Interviewer: The target is a DUF2262 domain-containing protein from Flavobacteriaceae, and the binder is a minibinder of 64 residues. The sequences come first.
Target: MGLFDFFKKQPKFQDEVFGLLTYNVFKDNTKNFYSGDILFQGFLIGITIDAKDKGPSQLQKDFFKKLTSDYKNIKDEIILPFLQIELEDTIEESGLANFDTEFELDGISIGYISNQKTEWSVTYDSKPMRHFVTIDFDGMTPKDMMIDG
Starting binder: MIRYSDNRHALPDLIIDIVERYDRAGNHDHDALYDEVMDLIEEYAETRSGQRYIIKFYKDLISR

Predicted complex (target, then binder):
């Protein structure tokens, strides 16, 4: 028995902002999410969106458009300063000097969005660390960082 | 706060362990095997990092 035989094709969903998505369905539908590949800042990255069977919400689509527009500022004013502090014992300060080439943008994940909470994350494939680095946000506030891979 | 993932074992390795257990037992209940594998994958879906591992696993599986 091959591993492929366990995974039936998942439903597809065409979204006007995110493009063609796969809907990943589980017994607990609060775990369901959309996944796909999207061009973001000139890179083809993975995207996931937590949502039910009617597709990503308008709030999630609006957030992604704003994120796309604001990304360079978010990177320079929030992500880089955060990483400089959080990674000071892991890599030398000069390791962030070539951030755009050394931390390859890998993915963005968007949680459920309400007026009170905008959970999302960005993941980089870090060459100097030889790991993936994920920064978890609520709105524009970095909350946690995870190193994996 | 920095968190390190304890998921050093790839999702494929954990799935293989389940499949081998059924094989060693001579258990041909494929519906039960599927359910157990999907329960494992569902645990990964609880976090953003886990979702990324699920998608990586699916992409690797399809590309073979």
């Amino acid at each position: 028995m091959g591993l492929f035989d366990f995974f039936k094709k998942q439903p597809k969903f065409q979204d006007e902002v995110f493009g063609l998505l796969t809907y990943n369905v589980f017994k607990d539908n609060t775990k369901n999410f959309y996944s796909g590949d999207i061009l973001f800042q000139g890179f083809l990255i993975g995207i996931t969106i937590d949502a039910k069977d009617k597709g990503p919400s308008q709030l999630q689509k609006d957030f992604f458009k704003k994120l796309t527009s604001d990304y360079k500022n978010i990177k320079d004013e929030i992500i880089l300063p955060f990483l400089q502090i959080e990674l000071e014992d892991t890599i030398e300060e000069s390791g962030l000097a070539n951030f755009d080439t050394e931390f390859e943008l890998d993915g963005i994940s968007i949680g459920y969005i309400s007026n009170q909470k905008t959970e999302w994350s960005v993941t980089y494939d870090s060459k100097p660390m030889r790991h993936f680095v994920t920064i978890d946000f609520d709105g524009m506030t970095p909350k946690d960082m995870m190193i994996d891979g | 706060m920095i968190r390190y993932s304890d998921n050093r074992h790839a999702l494929p390795d954990l799935i293989i362990d389940i499949v081998e257990r059924y094989d060693r037992a001579g258990n041909h209940d494929h519906d039960a095997l599927y359910d157990e594998v999907m329960d494992l994958i569902e645990e990964y879906a609880e976090t953003r990092s886990g979702q990324r591992y699920i998608i990586k696993f699916y992409k690797d599986l399809i590309s073979r």
How does the starting design sit?

Designer: Its first strand lies along the target's M145 to I147, joined backbone to backbone. Its second and third helices cover a greasy patch built from the target's F4, F6, F7, F26 and F33. K31 and K27 lie beside helix 2, while helix 3 also reaches a more polar area around D50, S109, T134 and D148. All of this is computed: the structures and every effect on binding come from a prediction model's scoring of the interface, not from measurement.

Interviewer: Take the mutant I41F/Y53H, with position 41 in helix 2 and 53 in helix 3. What does it do to the interaction with the target?

Designer: It is predicted to tighten it, so this mutant becomes the incumbent. Originally I41 packs on the target's F7 and F26, while Y53 packs on D148 and hydrogen-bonds to D148 and G149. Afterwards F41 meets the same phenylalanines only lightly, as H53 does D148. Binder Y34 gains packing on F7, but E42 loses its salt bridge with K31. These contacts don't explain the gain, and nothing separates the two mutations.

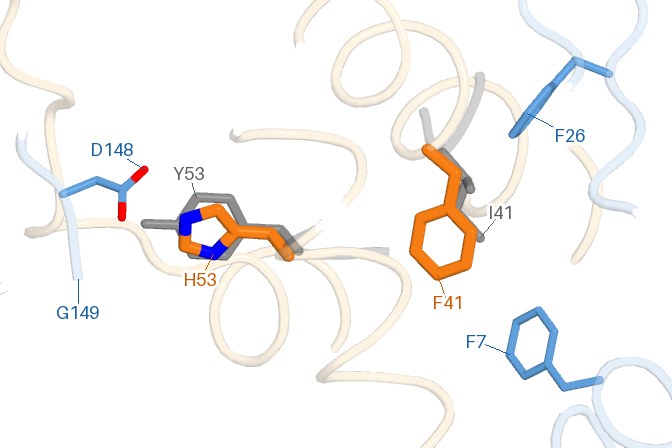
I41F and Y53H near the target's F7, F26, D148 and G149, with the old side chains in gray, the new ones in orange and the target's residues in blue. These views use one predicted model apiece and draw its polar contacts as dashes; a bond that most other predictions lack is treated as absent in the text.

Interviewer: Next is R52M/I62E, both in helix 3. Does it compromise binding relative to the incumbent?

Designer: No, the prediction is an improvement, and the mutant is carried forward. R52 only grazes the target's D106 and T123, whereas M52 packs on T48, G107, I108 and S109. My inference is that a long, uncharged side chain suits this surface better than a charged one. I62 lightly meets K8, and E62 has no steady contact, so its share is unclear.

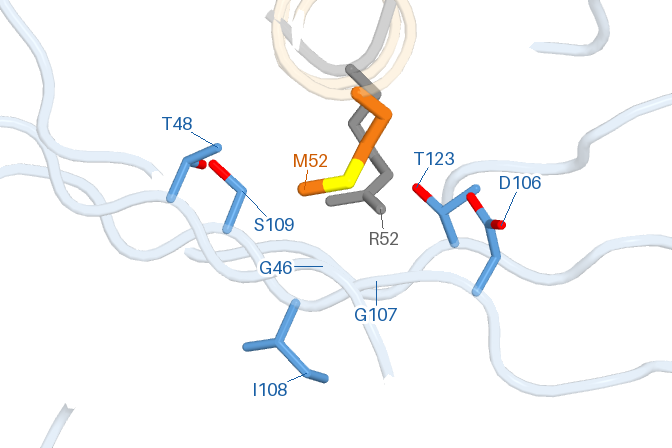
R52M beside the target's G46, T48, D106, G107, I108, S109 and T123.

Interviewer: Now M52R/H53F/F57L, all in helix 3. Is that a stronger or a weaker candidate for binding the target?

Designer: Weaker, according to the prediction, so the incumbent stays. R52 hydrogen-bonds to the target's G46, I108 and S109 but packs only on G107. F53 gives up the hydrogen bond to D148 and packs on D148 and F132, and L57 loses F57's packing on F7. Putting a charge back where methionine packs may be part of the cost, though the three mutations can't be untangled.

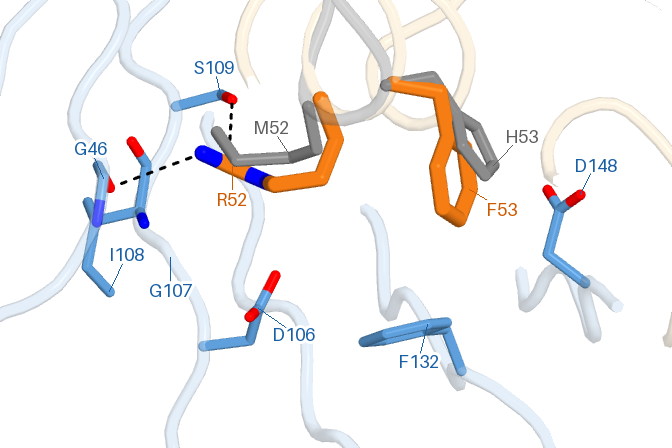
M52R and H53F near the target's G46, D106, G107, I108, S109, F132 and D148.

Interviewer: Good or bad for binding: M1Y/R3L/R48N, with two changes in strand 1 and one at the start of helix 3?

Designer: Neither, as predicted; it comes out about level, and the incumbent is kept. Y1 and L3 lose the steady backbone bonds that M1 and R3 make with the target's strand. R48 has salt bridges with D50 and E119 and a hydrogen bond to S109; N48 hydrogen-bonds to S121 and D136 instead and still packs on S109 and S121. Perhaps one polar side chain stands in for another here, but the group hides any single effect.

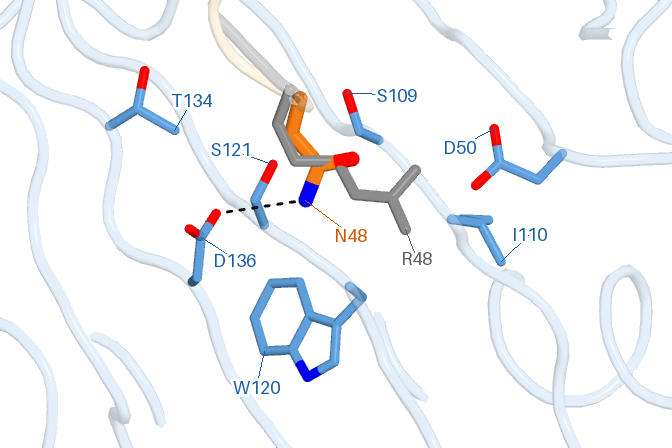
R48N near the target's D50, S109, I110, W120, S121, T134 and D136.

Interviewer: Hypothetically, would S5G/M52R make this binder worse at binding the target or better? Position 5 is in the loop after strand 1.

Designer: Worse, by the prediction, and it isn't kept. G5 holds the backbone bond with the target's I147 but loses S5's packing on M146 and D148. R52 trades M52's packing for hydrogen bonds to T123 and T134 and a salt bridge with D148. Those new polar links evidently don't rescue the mutant; the lost methionine packing is a plausible reason, but S5G changes alongside it.

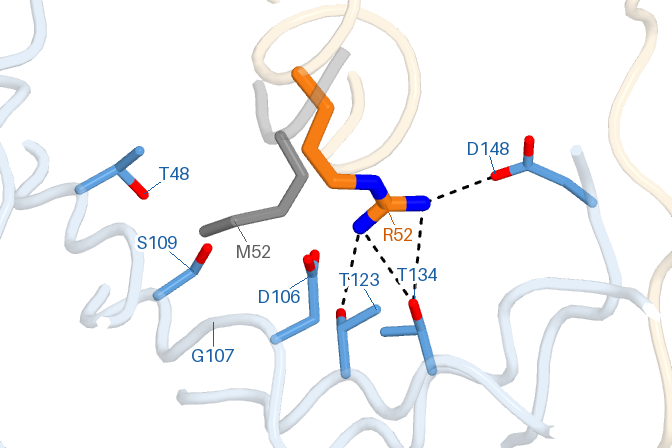
M52R near the target's T48, D106, G107, S109, T123, T134 and D148.

Interviewer: Would L33H/F41I/M52L/F57Y, spread over helices 2 and 3, likely compromise the hold of the binder on the target?

Designer: Yes, a weaker hold is predicted, and the incumbent stands. I41 keeps F26 but loses the target's F7, and Y57 also loses F7, touching L3 only faintly. L52 still packs, now on G46, D106, G107 and T123, and position 33 has only slight contact either way. Poorer cover over the greasy F7 may contribute, but four changes arrive together.

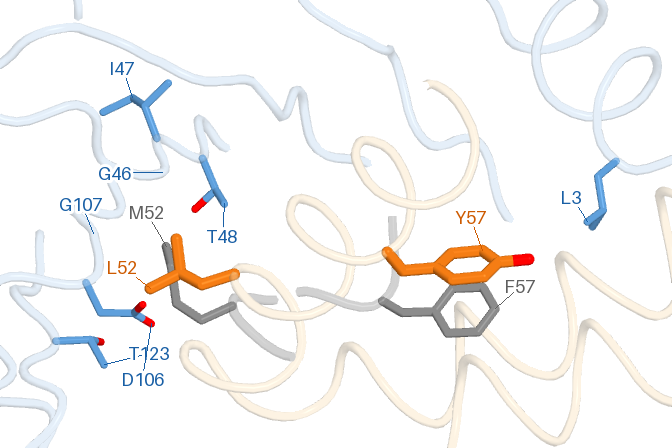
M52L and F57Y near the target's L3, G46, I47, T48, D106, G107 and T123.

Interviewer: What does E42Q/A45L, in helix 2, do to the interaction?

Designer: It is predicted to loosen it greatly, so the mutant is dropped. Q42 still packs on the target's F26 and hydrogen-bonds to K27 and D28, but loses E42's packing on K31. L45 packs on F26, F33 and also K31, while neighboring E46 loses K31. The bulkier leucine may crowd a tight spot; this pair alone can't tell that from the loss of charge at 42.

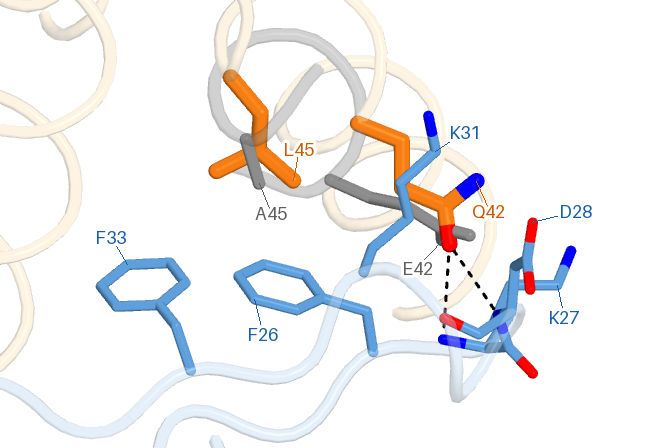
E42Q and A45L near the target's F26, K27, D28, K31 and F33.

Interviewer: Does R3M/A45L, one change in strand 1 and one in helix 2, compromise binding relative to the incumbent?

Designer: Yes, and by a large margin in the prediction; the incumbent stays. M3 keeps everything R3 has: backbone bonds with the target's M145 and I147, and packing on M146. L45 again adds K31 to F26 and F33, and again E46 loses K31. With position 3 so little changed, the extra bulk at 45 is the likelier problem, though that remains an inference.

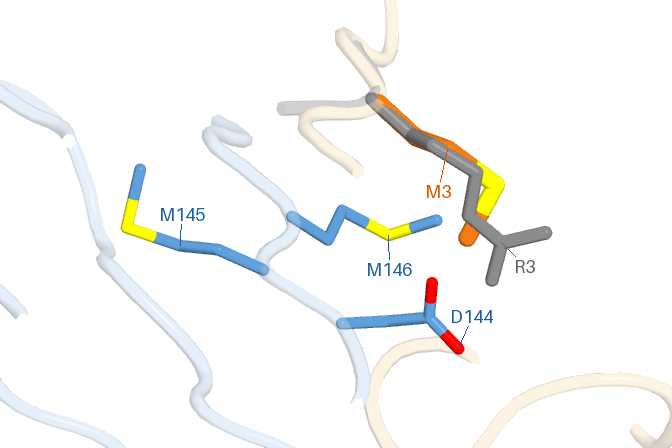
R3M beside the target's D144, M145 and M146.

Interviewer: Would R48L/S49D/K59P, all in helix 3, be a stronger or a weaker candidate?

Designer: Much weaker, it is predicted, and it goes no further. In the incumbent, R48 has salt bridges with the target's D50 and E119, S49 hydrogen-bonds to D148, and K59 has a salt bridge with D37. For the mutant, the model can't place these residues reliably against the target, so there are no new contacts to interpret. Proline generally disrupts a helix, which makes K59P a suspect, not a proven cause.

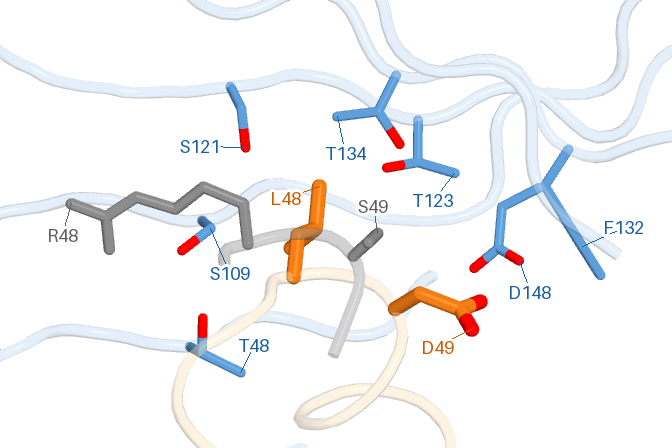
R48L and S49D near the target's T48, S109, S121, T123, F132, T134 and D148.

Interviewer: Good or bad for binding: V37I/R48V/Q51M, with one change in helix 2 and two in helix 3?

Designer: Bad, as predicted, so the incumbent remains. I37 gains packing on the target's F7. V48 loses the salt bridges but packs on S109, S121 and T134. M51 still packs on F33 and T48, yet loses Q51's hydrogen bonds to T48, D50 and S109. Swapping a polar side chain for a greasy one at 51 is a reasonable explanation, though not an isolated one.

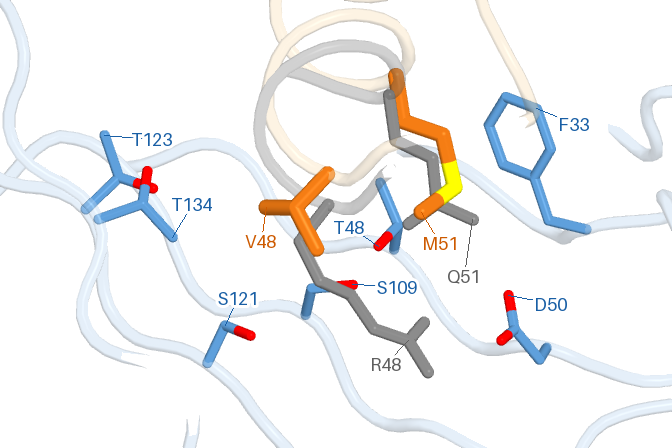
R48V and Q51M near the target's F33, T48, D50, S109, S121, T123 and T134.

Interviewer: Hypothetically, would R3M/L61I, in strand 1 and late in helix 3, make the binder worse or better?

Designer: Neither, the prediction suggests; it roughly ties, and the incumbent is kept. M3 holds its backbone bond with the target's M145 but loses the one with I147 and its packing on M146. I61 packs on F4 and F7 just as L61 does, which fits two greasy side chains of equal size. The near tie also makes R3M a less likely culprit in R3M/A45L.

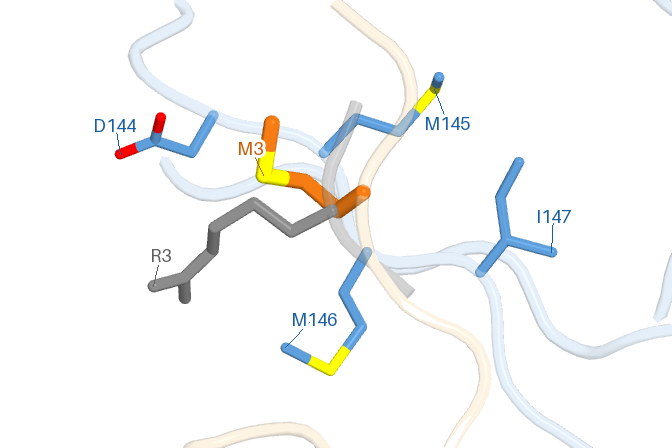
R3M near the target's D144, M145, M146 and I147.

Interviewer: Would E42I/A45V/I55F/L61N, across helices 2 and 3, likely compromise the hold on the target?

Designer: Yes, severely, by the prediction, and the incumbent stands. I42 keeps only the target's F26, losing K31 and the hydrogen bond to D28. V45 picks up K31 beside F26 and F33, F55 shifts from T48 toward G36 and D37, and N61 trades F4 for L3. Added bulk at 45 again accompanies a large drop, so crowding may matter, but the other changes could too.

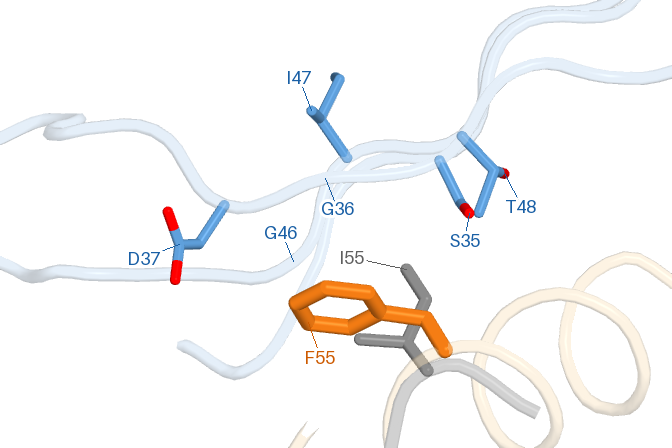
I55F near the target's S35, G36, D37, G46, I47 and T48.

Interviewer: What does M1Y/R3Q/E42A/R48I do to the interaction?

Designer: It is predicted to loosen it, and the incumbent stays. Y1 loses M1's backbone bonds with the target's E86 and M145, while Q3 keeps R3's contacts. A42 still packs on F26 but no longer reaches K31 or D28. I48 packs on S109 and S121 without R48's polar links. Alanine's short, uncharged side chain may be one weakness among several.

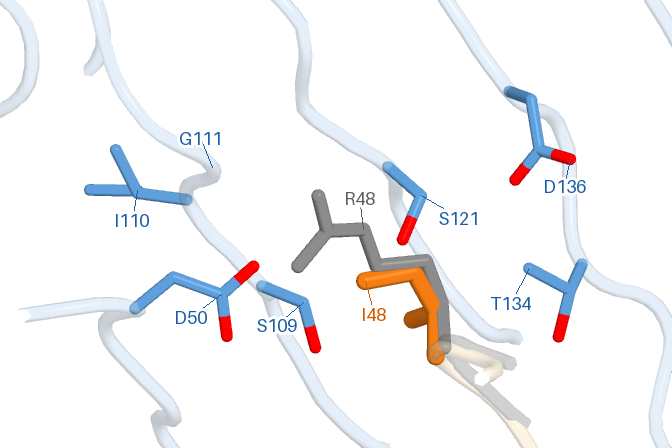
R48I near the target's D50, S109, I110, G111, S121, T134 and D136.

Interviewer: Does S5G/R48G/Y58K, in the loop and helix 3, compromise binding relative to the incumbent?

Designer: No, it is a predicted improvement and becomes the incumbent. G5 keeps its backbone bond with the target's I147 but loses side-chain packing. G48 retains only a backbone hydrogen bond to S109, giving up R48's salt bridges. K58 matches Y58, packing on F7 and bonding to Q10 and N24. The contacts mostly show losses, so they don't account for the gain. They do suggest that R48's salt bridges are dispensable.

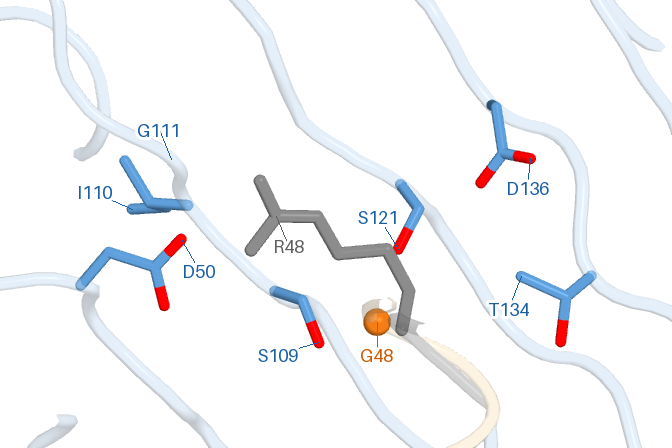
R48G near the target's D50, S109, I110, G111, S121, T134 and D136.

Interviewer: Would I2K/L14K/I15V/S49A, in strand 1, helix 1 and helix 3, be a stronger or a weaker candidate?

Designer: Stronger, the prediction says, and it is carried forward. K2 still packs on the target's M145 and I147 and adds a hydrogen bond to E86's backbone. A positive charge near acidic E86 may help. K14 has no steady contact, V15 touches L3 as faintly as I15 does, and A49 keeps the packing on T134. Binder D6 and R8 also gain backbone bonds with G149, but no single mutation earns the credit.

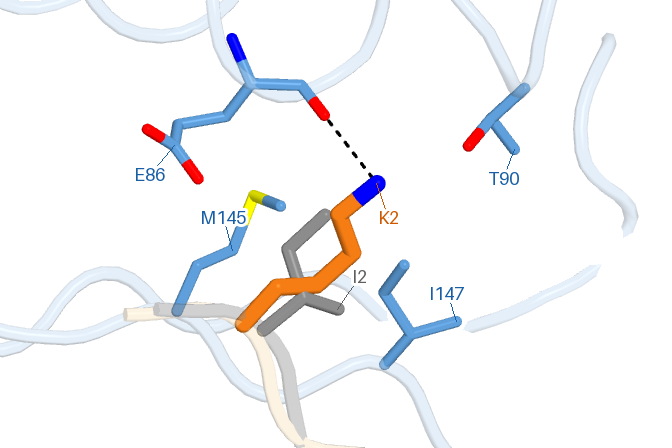
I2K near the target's E86, T90, M145 and I147.

Interviewer: Good or bad for binding: Y4F/G5K/E42D, in strand 1, the loop and helix 2?

Designer: Bad, in the prediction, so the incumbent is unchanged. F4 keeps the target's I147 and adds H131, while K5 swaps the backbone bond with I147 for packing on M146. D42 forms a salt bridge with K31 but loses F26 and D28. Aspartate is shorter than glutamate, so lost reach may outweigh the retained charge, though G5K may also contribute.

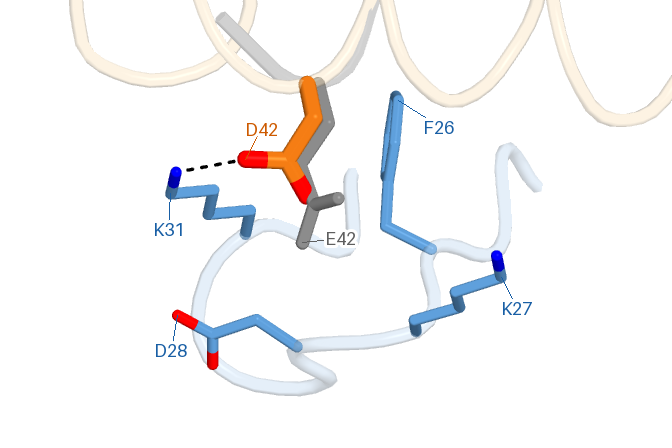
E42D near the target's F26, K27, D28 and K31.

Interviewer: Which design is the overall best?

Designer: The S5G/R48G/Y58K incumbent with I2K/L14K/I15V/S49A added. It also carries I41F/Y53H and R52M/I62E, and is predicted to be far better than the start.
Final binder: MKRYGDNRHALPDKVIDIVERYDRAGNHDHDALYDEVMDLFEEYAETGAGQMHIIKFKKDLESR

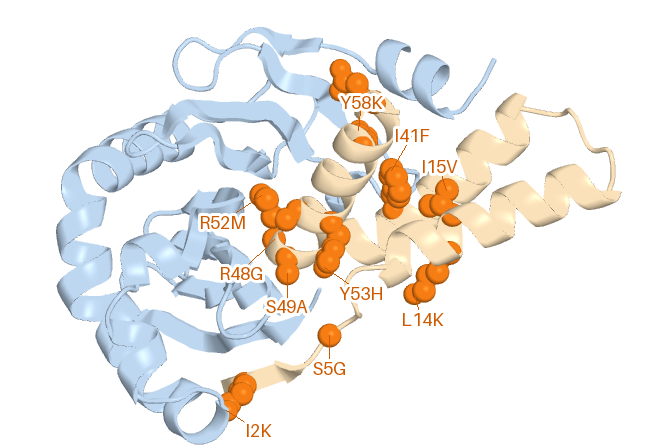
The whole final complex, with the target in pale blue, the binder in pale orange and the side chains that differ from the start as orange spheres.

Interviewer: So what does this target want from a binder?

Designer: The predictions favor a first strand that keeps its backbone pairing with the target's M145 and I147. Lysine at 2 and glycine at 5 belong to improved groups, while lysine at 5 appears in a weaker one.

Over the phenylalanines, they favor aromatic side chains at 41 and 57, a greasy one at 61, and small alanine at 45. Every mutant with a larger residue at 45 falls far behind, always with other changes present. Glutamate at 42 combines reach with charge beside K31; glutamine, isoleucine, alanine and aspartate all occur in weaker mutants.

On helix 3, methionine at 52 is the best supported choice, since arginine returns only in weaker mutants. Glutamine at 51 offers hydrogen bonds to T48 and D50, and histidine at 53 bonds with D148. Position 48 accepts glycine, and asparagine sits in a group that ties, while valine, leucine and isoleucine appear only in weaker ones. Proline at 59 is best avoided. Most of these mutations are tested in groups, so they are leads to test singly, and real binding remains unknown.